Reading an antibody interface with a YCII-related protein

The target is a bacterial protein containing a YCII-related domain. Its sequence is: MNHYLLTYHLAPDYLERRPVHRAEHLTLAWEAAERGELLLGGAVEDPVDAALLLFAGEGPEAAEAFAKSDPYVKNGLVERWTVRRWNTVVGEIAANPVRP

The site combines strand residues with neighbouring loops and helices, and the binder is an antibody Fv with heavy and light variable domains. The starting design is: VH: EVQLLESGGGLVQPGGSLRLSCAASGFTFSSFSMSWVRQAPGKGLEWVSSIIAYRGPTYYADSVKGRFTISRDNSKNTLYLQMNSLRAEDTAVYYCARYSAPAASGAYALDVWGQGTTVTVSS VL: QAVLTQPASLSASPGASASLTCTLRSGDDIDQFILYWYQQKPGSPPQYLLRYISDSAKQQGSGVPSRFSGSKDASANAGILLISGLQSEDEADYYCMIRFDRQTVFGGGTKLTVL

The predicted pose of the binder on its target:
């Protein structure tokens, strides 16, 4: 089981425009969480210019599929997205825990 | 009819200043993000600056940062570009353009363009 | 280093198809961007043609004929504007565009000649 970090790079008026799409987005996100695919998700602050979504899986496919189906991406609230493997080694949910 | 009309272009010496205006009509100007895009003679399109509808953040191309200032007056439906410390490479047709509304047609497409105003920077 | 690269020119016959490429620099993945296309005829401002994310997330500009379509070629890290059934009025300059770090980035443009 690996971890993949989906990063959304947000449009400058994301907060103003997201109410139209937010219910659908959150429904998709909680469904992915219930499947054990999405572990954590949220926007950074000061400024709100990115969102980070941590996925678990054998590969990046769940994260990529989520981004491609997300109304935030389809409607341009997300200007671009990236998926990178994250070798998590510290924390209760780390994929590859490493102790001293 | 949605229209954008630029004005304020002209001949200016290097180091000089010029203020471009863009009069908007046929849409709720304050609700749309706006851009300036320029095109040097015989060259491609170059994004210059953007101003966002909500909260009004501004963004600039590296080539103009510190010299140009984008602003808007929503009560006059007018977009401005203040150009200072002009250089020969700033010679171009300057277009005013509107970003599309995200809910209807896809965010940040430049869906309406003016006819442009010509700025010539020459000794 | 240019972010988006387009060939300077392309020629095609009336009635044929033209594929205009827009290559994203290495280190970035075209599949992760919204790709926009614009047409500019001599003496006129650009006009918005379409945007493309995927086949399920694309949008035609107002009044743009369906013979204009977008796609992406992941192996070439490129977006593609396909123009089928070429007509003489399709002779124009074509620009691709992306949004990157809250900025707008254009490709260098391709001059399409219809012979």
């Amino acid at each position: 089981m690996n971890h993949y970090l989906l990063t959304y790079h947000l449009a400058p008026d994301y907060l103003e425009r997201r109410p139209v799409h937010r219910a659908e987005h959150l429904t998709l996100a909680w469904e992915a969480a219930e499947r054990g695919e999405l572990l954590l998700g949220g926007a950074v602050e000061d400024p709100v210019d990115a969102a980070l979504l941590l996925f678990a899986g054998e590969g990046p496919e769940a994260a990529e599929a989520f981004a491609k189906s997300d109304p935030y991406v389809k409607n341009g609230l997300v200007e671009r997205w990236t998926v990178r493997r994250w070798n998590t080694v510290v924390g209760e949910i780390a994929a590859n825990p490493v102790r001293p | 009819e949605v229209q954008l009309l630029e004005s304020g272009g002209g001949l200016v010496q290097p180091g000089g200043s010029l203020r471009l205006s863009c009069a908007a009509s046929g849409f709720t100007f304050s609700s749309f993000s706006m851009s300036w895009v320029r095109q040097a003679p015989g060259k491609g399109l170059e994004w210059v600056s953007s101003i966002i509808a909500y909260r009004g953040p501004t963004y600039y191309a590296d080539s103009v940062k510190g010299r140009f200032t984008i602003s808007r007056d929503n009560s006059k439906n007018t977009l401005y570009l203040q150009m200072n410390s002009l250089r020969a490479e700033d010679t171009a047709v300057y277009y005013c353009a509107r970003y599309s509304a995200p809910a209807a047609s896809g965010a940040y497409a430049l869906d309406v363009w003016g006819q442009g105003t010509t700025v010539t920077v020459s000794s | 280093q240019a972010v988006l690269t387009q060939p300077a020119s392309l020629s095609a016959s009336p009635g044929a198809s033209a594929s205009l490429t827009c290559t994203l620099r290495s280190g970035d993945d075209i599949d992760q961007f919204i790709l926009y296309w614009y047409q500019q005829k001599p003496g006129s401002p650009p006009q918005y043609l379409l945007r493309y994310i995927s086949d399920s997330a694309k949008q035609q500009g107002s009044g743009v004929p369906s013979r204009f379509s977008g796609s992406k070629d992941a192996s070439a890290n490129a977006g593609i504007l396909l123009i089928s059934g070429l007509q003489s009025e399709d002779e124009a300059d074509y620009y691709c565009m992306i949004r990157f770090d809250r900025q707008t980035v254009f490709g260098g443009g391709t001059k399409l000649t219809v012979l």

On the target, the site takes in H9 to D13, E16 and R17, the loop residues V48 and D49, and most of the stretch from V73 to T82. Numbering is sequential along each chain and follows no antibody scheme. All structures and outcomes here are computed predictions, untested by experiment.

Trial 1. Imagine a binder that differs from the starting design only by heavy A107T and light F33E. How would its affinity compare? Result: Predicted affinity is far lower. Heavy A107 in CDR-H3 rests against target G76, and light F33 in CDR-L1 against target R80. Threonine adds a branch, while glutamate trades an aromatic face for a charge. The variant cannot be placed reliably on the target, and either substitution could be responsible.

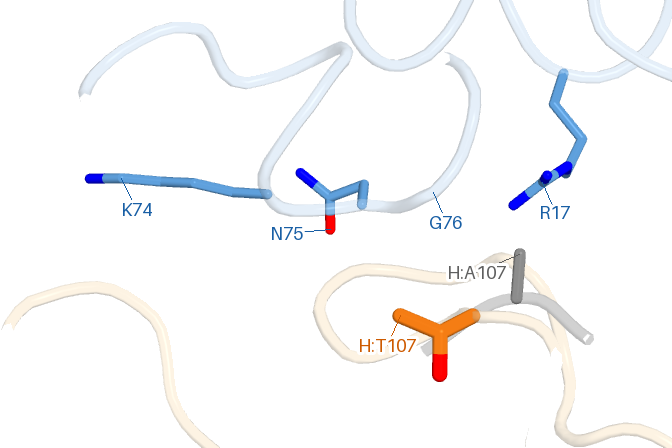
Heavy A107T near target K74, N75 and G76, with the old side chain gray, the new one orange and target residues blue. In every panel, a dashed line is a polar contact in that particular model; the text counts only contacts that most of the models share.

Trial 2. What is the expected outcome of heavy Y108F with light R99Y, relative to the best design so far? Result: Binding is predicted to be greatly impaired. Heavy Y108 lies along target A11 to D13 and hydrogen-bonds to D13, while light R99 in CDR-L3 forms a salt bridge with target E79. The variant lacks both the hydroxyl and the positive charge, which may explain why it has no dependable binding position.

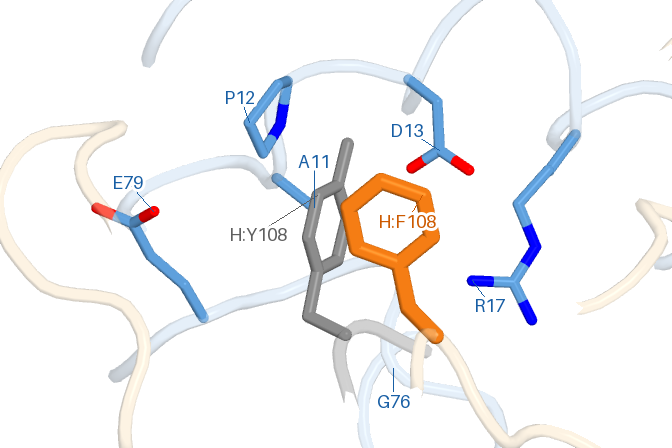
Heavy Y108F beside target A11, P12 and D13.

Trial 3. Does light I53P compromise binding? Result: No, predicted binding is about the same, and the starting design stays. In CDR-L2, isoleucine leans on target V73 and K74, whereas proline only grazes K74. The salt bridge from light D31 to target K68 also disappears, suggesting that neither it nor the lost packing contributes much in this design.

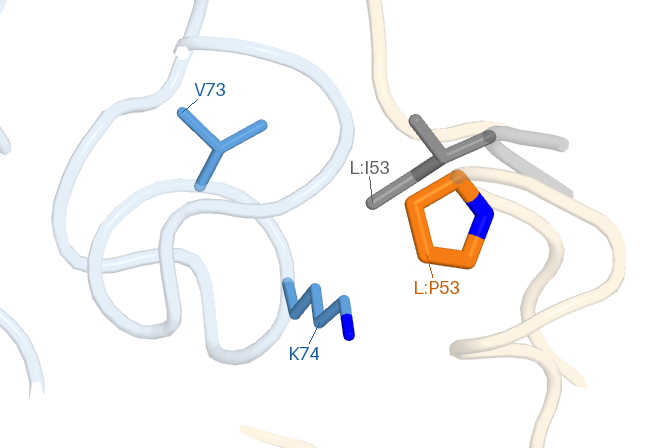
Light I53P beside target V73 and K74.

Trial 4. Suppose you need a binder at least as good as the best design so far. Does heavy P102Y with heavy A107L clear that bar? Result: No, it is predicted to fall short. In CDR-H3, tyrosine keeps proline's contact with target R17 and adds a hydrogen bond to its backbone, while leucine reaches target N75 as well as G76. Light D31 loses its salt bridge, but trial 3 tolerates that, so the contacts do not explain the decline.

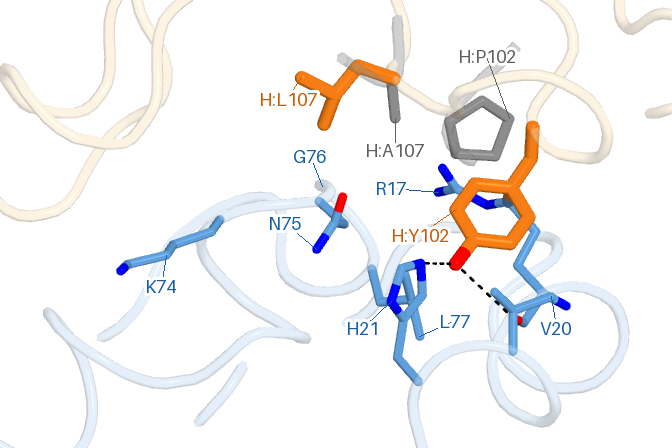
Heavy P102Y and heavy A107L with target R17, N75 and G76.

Trial 5. What happens to binding in the light R102F variant? Result: It is predicted to drop sharply. This CDR-L3 arginine hydrogen-bonds to the backbone of target L10, A11 and V48 and lies against P12 and D49. A phenyl ring offers bulk but no hydrogen-bond donors, a plausible reason why no convincing complex emerges.

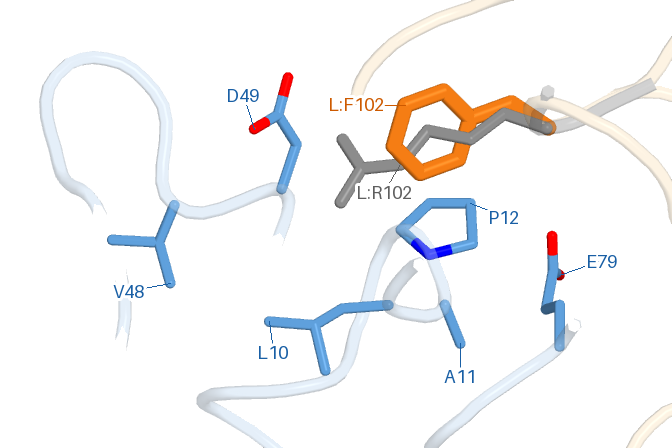
Light R102F among target L10, A11, P12, V48 and D49.

Trial 6. Picture the best design so far with heavy Y108R and light R102S. How would its affinity compare? Result: Modelled affinity is much lower. Both original side chains contact target A11 and P12. A flexible arginine is a poor copy of tyrosine's flat ring, and serine lacks arginine's reach. The variant's placement is uncertain, and the two effects cannot be separated.

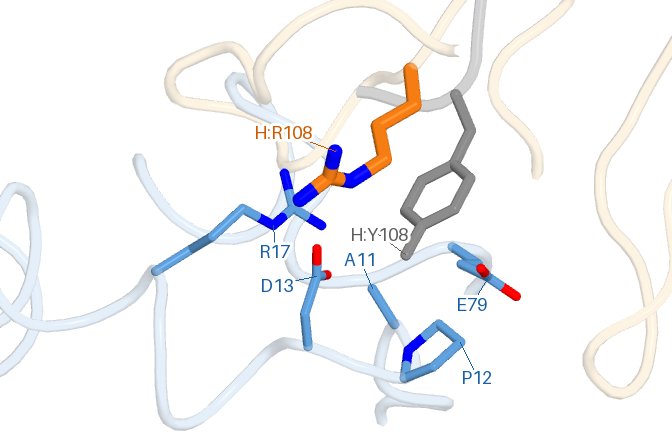
Heavy Y108R, laid onto the earlier design's pose, near target A11, P12 and D13.

Trial 7. What should we expect from heavy I52V? Result: Binding is predicted to be severely impaired. Heavy I52 in CDR-H2 sits against target P12 and D13. Valine is just one carbon smaller, yet the variant has no reliable bound arrangement. The fit against this target loop may depend on isoleucine's exact shape.

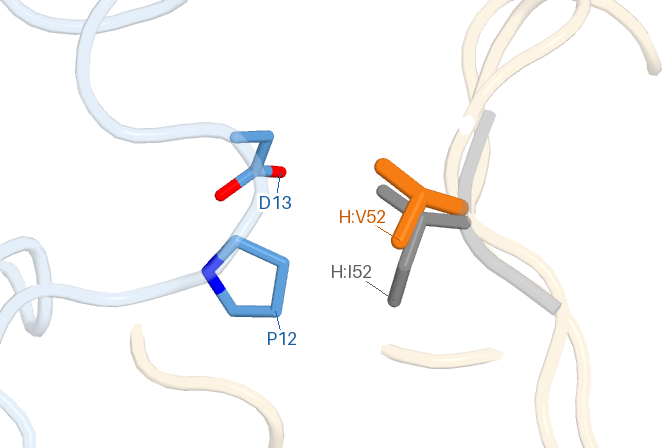
Heavy I52V beside target P12 and D13.

Trial 8. Does light I34H weaken binding? Result: No, modelled binding is roughly unchanged, and the substitution is not kept. This CDR-L1 isoleucine only brushes target V73, G76, V78 and E79. Histidine's polar ring hydrogen-bonds to the backbone of target V73 and V78, but light I53 loses its contact with target V73. The gain and loss may cancel.

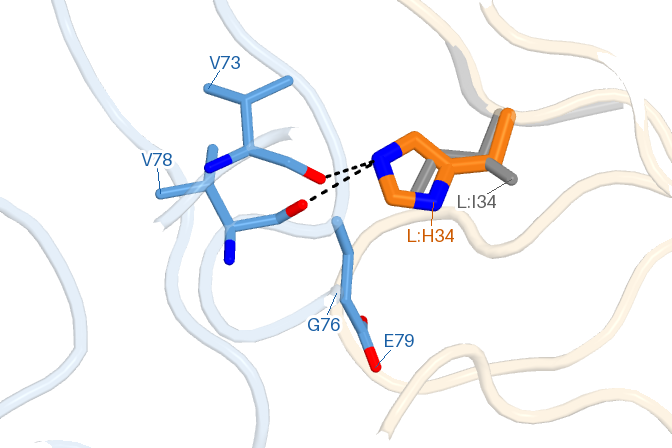
Light I34H near target V73, G76, V78 and E79.

Trial 9. Is the heavy R55S variant at least as good as the best design so far? Result: No, its predicted binding is weaker. Heavy R55 in CDR-H2 lies against target E16. Serine makes no lasting target contact, and neighbouring heavy Y54 also lets go of E16. A long, positive side chain probably suits this acidic patch better, even without a salt bridge.

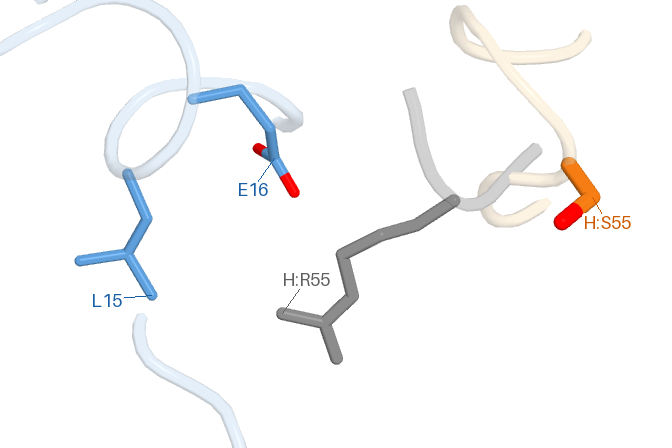
Heavy R55S near target L15 and E16.

Trial 10. What happens to binding with heavy I52L? Result: It is expected to fall steeply. Leucine has the same atoms as isoleucine but branches farther from the backbone. The original packing on target P12 and D13 gives way to a complex too uncertain to read, suggesting that matching size and hydrophobicity is not enough here.

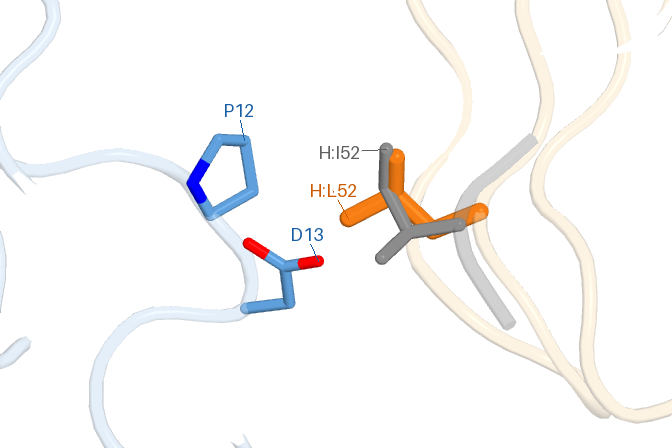
Heavy I52L next to target P12 and D13.

Trial 11. Imagine changing only heavy I52 to methionine, I52M. How would affinity compare? Result: Predicted affinity is lower. Methionine keeps the contact with target P12 but loses D13. Its flexible chain may adapt better than valine or leucine, which would explain the smaller penalty, but none of them equals isoleucine.

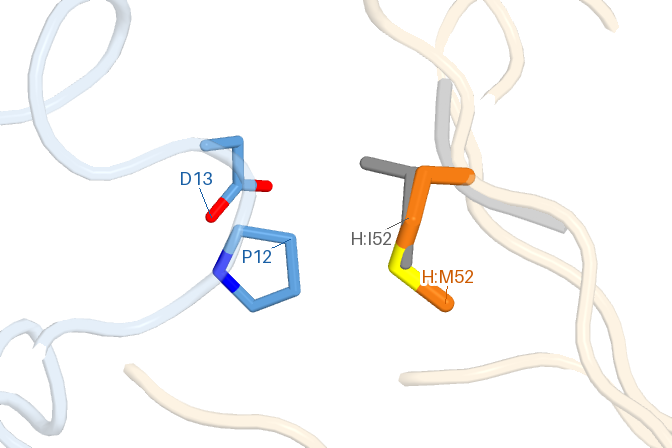
Heavy I52M with target P12 and D13.

Trial 12. What outcome do you expect for light R99N with light R102M? Result: Computed binding is far worse. Asparagine cannot reproduce the salt bridge to target E79, and methionine's side chain cannot donate hydrogen bonds to the backbone of target L10, A11 and V48. No trustworthy placement is found, and either loss, or both, could be the cause.

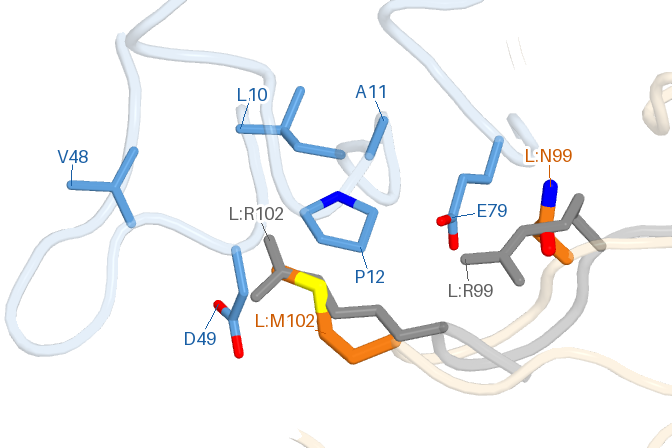
Light R102M and light R99N near target L10, A11, V48 and E79.

Trial 13. Does light R102G compromise binding? Result: Yes, the predicted loss is large. Glycine removes the whole side chain that spans the target segments around A11 and V48, and the antibody's position becomes unclear. Together with the phenylalanine result, this suggests that the position needs both reach and hydrogen-bond donors.

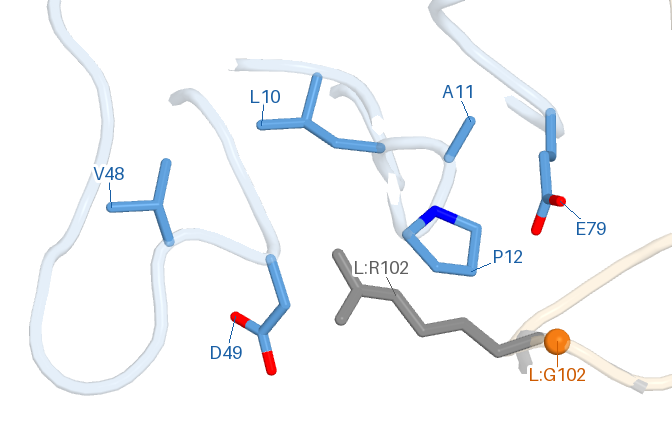
Light R102G among target L10, A11, P12, V48 and D49.

Trial 14. Does light I53L meet the standard of the best design so far? Result: Yes, it is predicted to surpass it, and the substitution is carried forward. Leucine touches target V73 and K74 just as isoleucine does, so the differences lie elsewhere. Target R17 gains hydrogen bonds with heavy Y108 and the backbone of heavy S100 and A107. Meanwhile light D31 loses its salt bridge, light Q32 its backbone-to-backbone bond with target W81, and light F100 its contact with target R80. Leucine's shape may let the Fv settle with CDR-H3 better engaged.

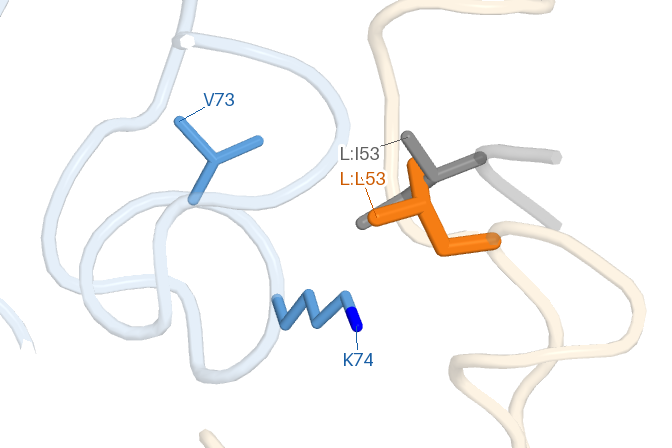
Light I53L beside target V73 and K74.

Trial 15. What happens to binding when light R102G is made in the design carrying light L53? Result: It is predicted to go down. The backbone hydrogen bond to target E79 survives, but the arginine's other contacts vanish. Heavy S100 and Y108 lose their bonds to target R17, although light F100 regains target R80. The penalty is milder than in trial 13, suggesting that a substitution's cost depends on the rest of the design.

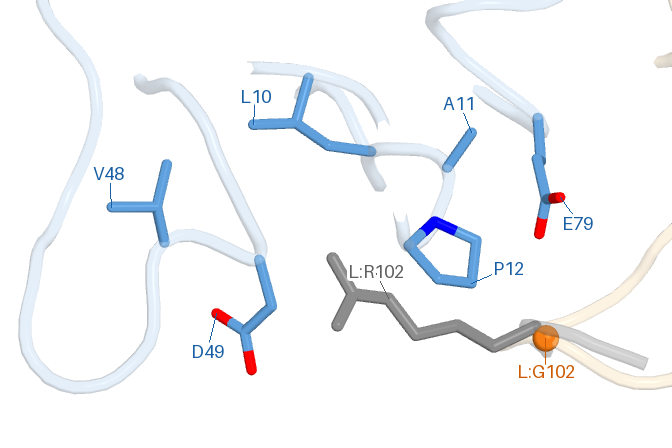
Light R102G near target L10, A11, V48 and E79.

Trial 16. Consider a binder that differs from the best design so far only by light Q32H. How would its affinity compare? Result: Modelled affinity is higher, and histidine is kept. At this CDR-L1 position, both residues rest on target W81 and hydrogen-bond to its backbone. Nearby, target R80 gains a salt bridge with light D28 and contact with light F100, while heavy A107 leaves target N75. The more rigid ring may help seat the light chain along this target strand.

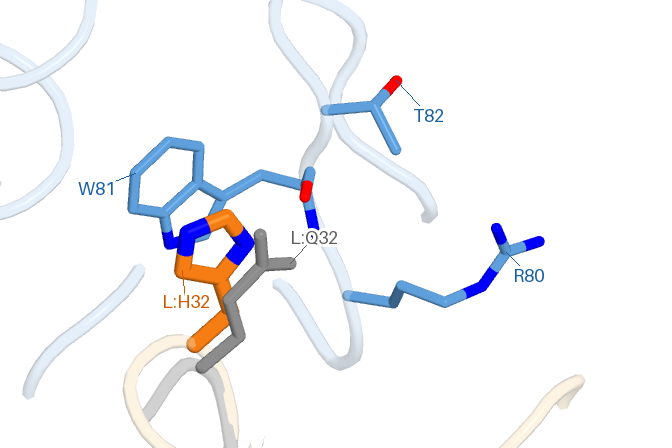
Light Q32H alongside target R80, W81 and T82.

Trial 17. What is the expected outcome of heavy P102T with heavy Y108G? Result: Predicted binding is greatly impaired. Heavy P102 contacts target R17, while heavy Y108 now touches target A11, D13, R17 and G76 and hydrogen-bonds to D13 and R17. The variant has no credible bound position. Losing the aromatic ring and proline's stiffness could both strip and loosen CDR-H3, though neither effect is isolated.

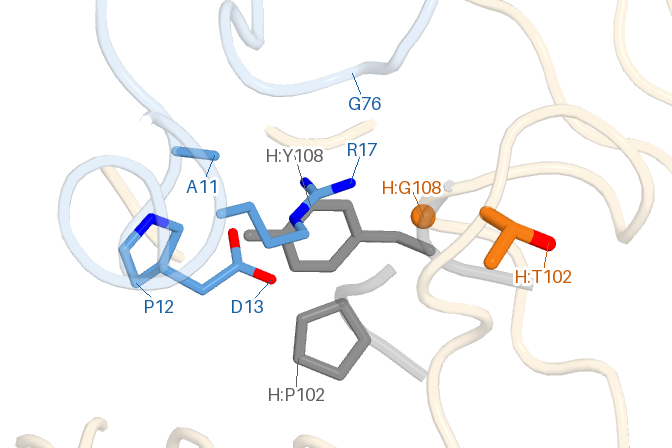
Heavy Y108G and heavy P102T near target A11, D13, R17 and G76.

Trial 18. Does light I34H with light F100Y compromise binding? Result: It does not; predicted binding strengthens, and both are kept. Where isoleucine only skims target V73 to G76, histidine hydrogen-bonds to the backbone of V73 and rests on K74. Tyrosine preserves phenylalanine's contact with target R80. Heavy Y108 shifts its packing from target A11 to P12, and heavy S100 and A107 lose their backbone bonds to target R17. Light I34H alone is neutral in trial 8, but in a different background, so neither substitution can take sole credit.

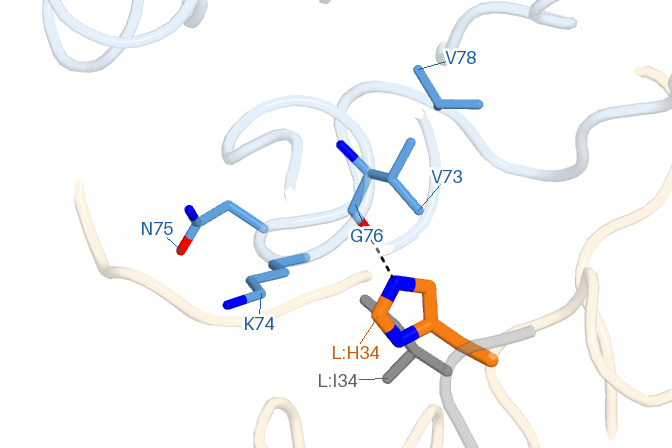
Light I34H near target V73, K74, N75 and G76.

The best design overall comes from trial 18 and carries light Q32H, I34H, I53L and F100Y, with the heavy chain unchanged. It is predicted to bind far better than the starting design, and its interface is modelled with confidence. Its sequence is: VH: EVQLLESGGGLVQPGGSLRLSCAASGFTFSSFSMSWVRQAPGKGLEWVSSIIAYRGPTYYADSVKGRFTISRDNSKNTLYLQMNSLRAEDTAVYYCARYSAPAASGAYALDVWGQGTTVTVSS VL: QAVLTQPASLSASPGASASLTCTLRSGDDIDHFHLYWYQQKPGSPPQYLLRYLSDSAKQQGSGVPSRFSGSKDASANAGILLISGLQSEDEADYYCMIRYDRQTVFGGGTKLTVL

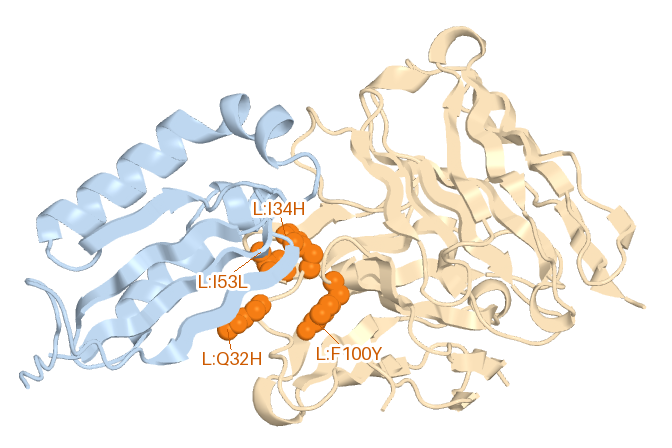
The whole final complex, with the target pale blue, the binder pale orange and side chains that differ from the start as orange spheres.

What does this target want from a binder? Around target P12, the predictions favor isoleucine at heavy 52 for its shape and arginine at light 102 to reach the backbone of target L10, A11 and V48. Arginine is also preferred to serine at heavy 55, near target E16. Tyrosine at heavy 108, bonding to target D13, and arginine at light 99, pairing with target E79, appear worth keeping, although they are changed only in paired substitutions.

Along target V73 to W81, the predictions favor leucine at light 53 against the helix and histidine at light 32 against the strand. They also favor histidine at light 34, bonding to the backbone of target V73, in combination with tyrosine at light 100. Target R80 is met by the aromatic rings of light F33 and Y100 and the negative charge of light D101.

The predictions argue against reshaping heavy I52, even conservatively, and against removing the reach or hydrogen-bond donors of light R102. They also discourage enlarging heavy P102 and A107 together, where extra contacts come with weaker modelled binding.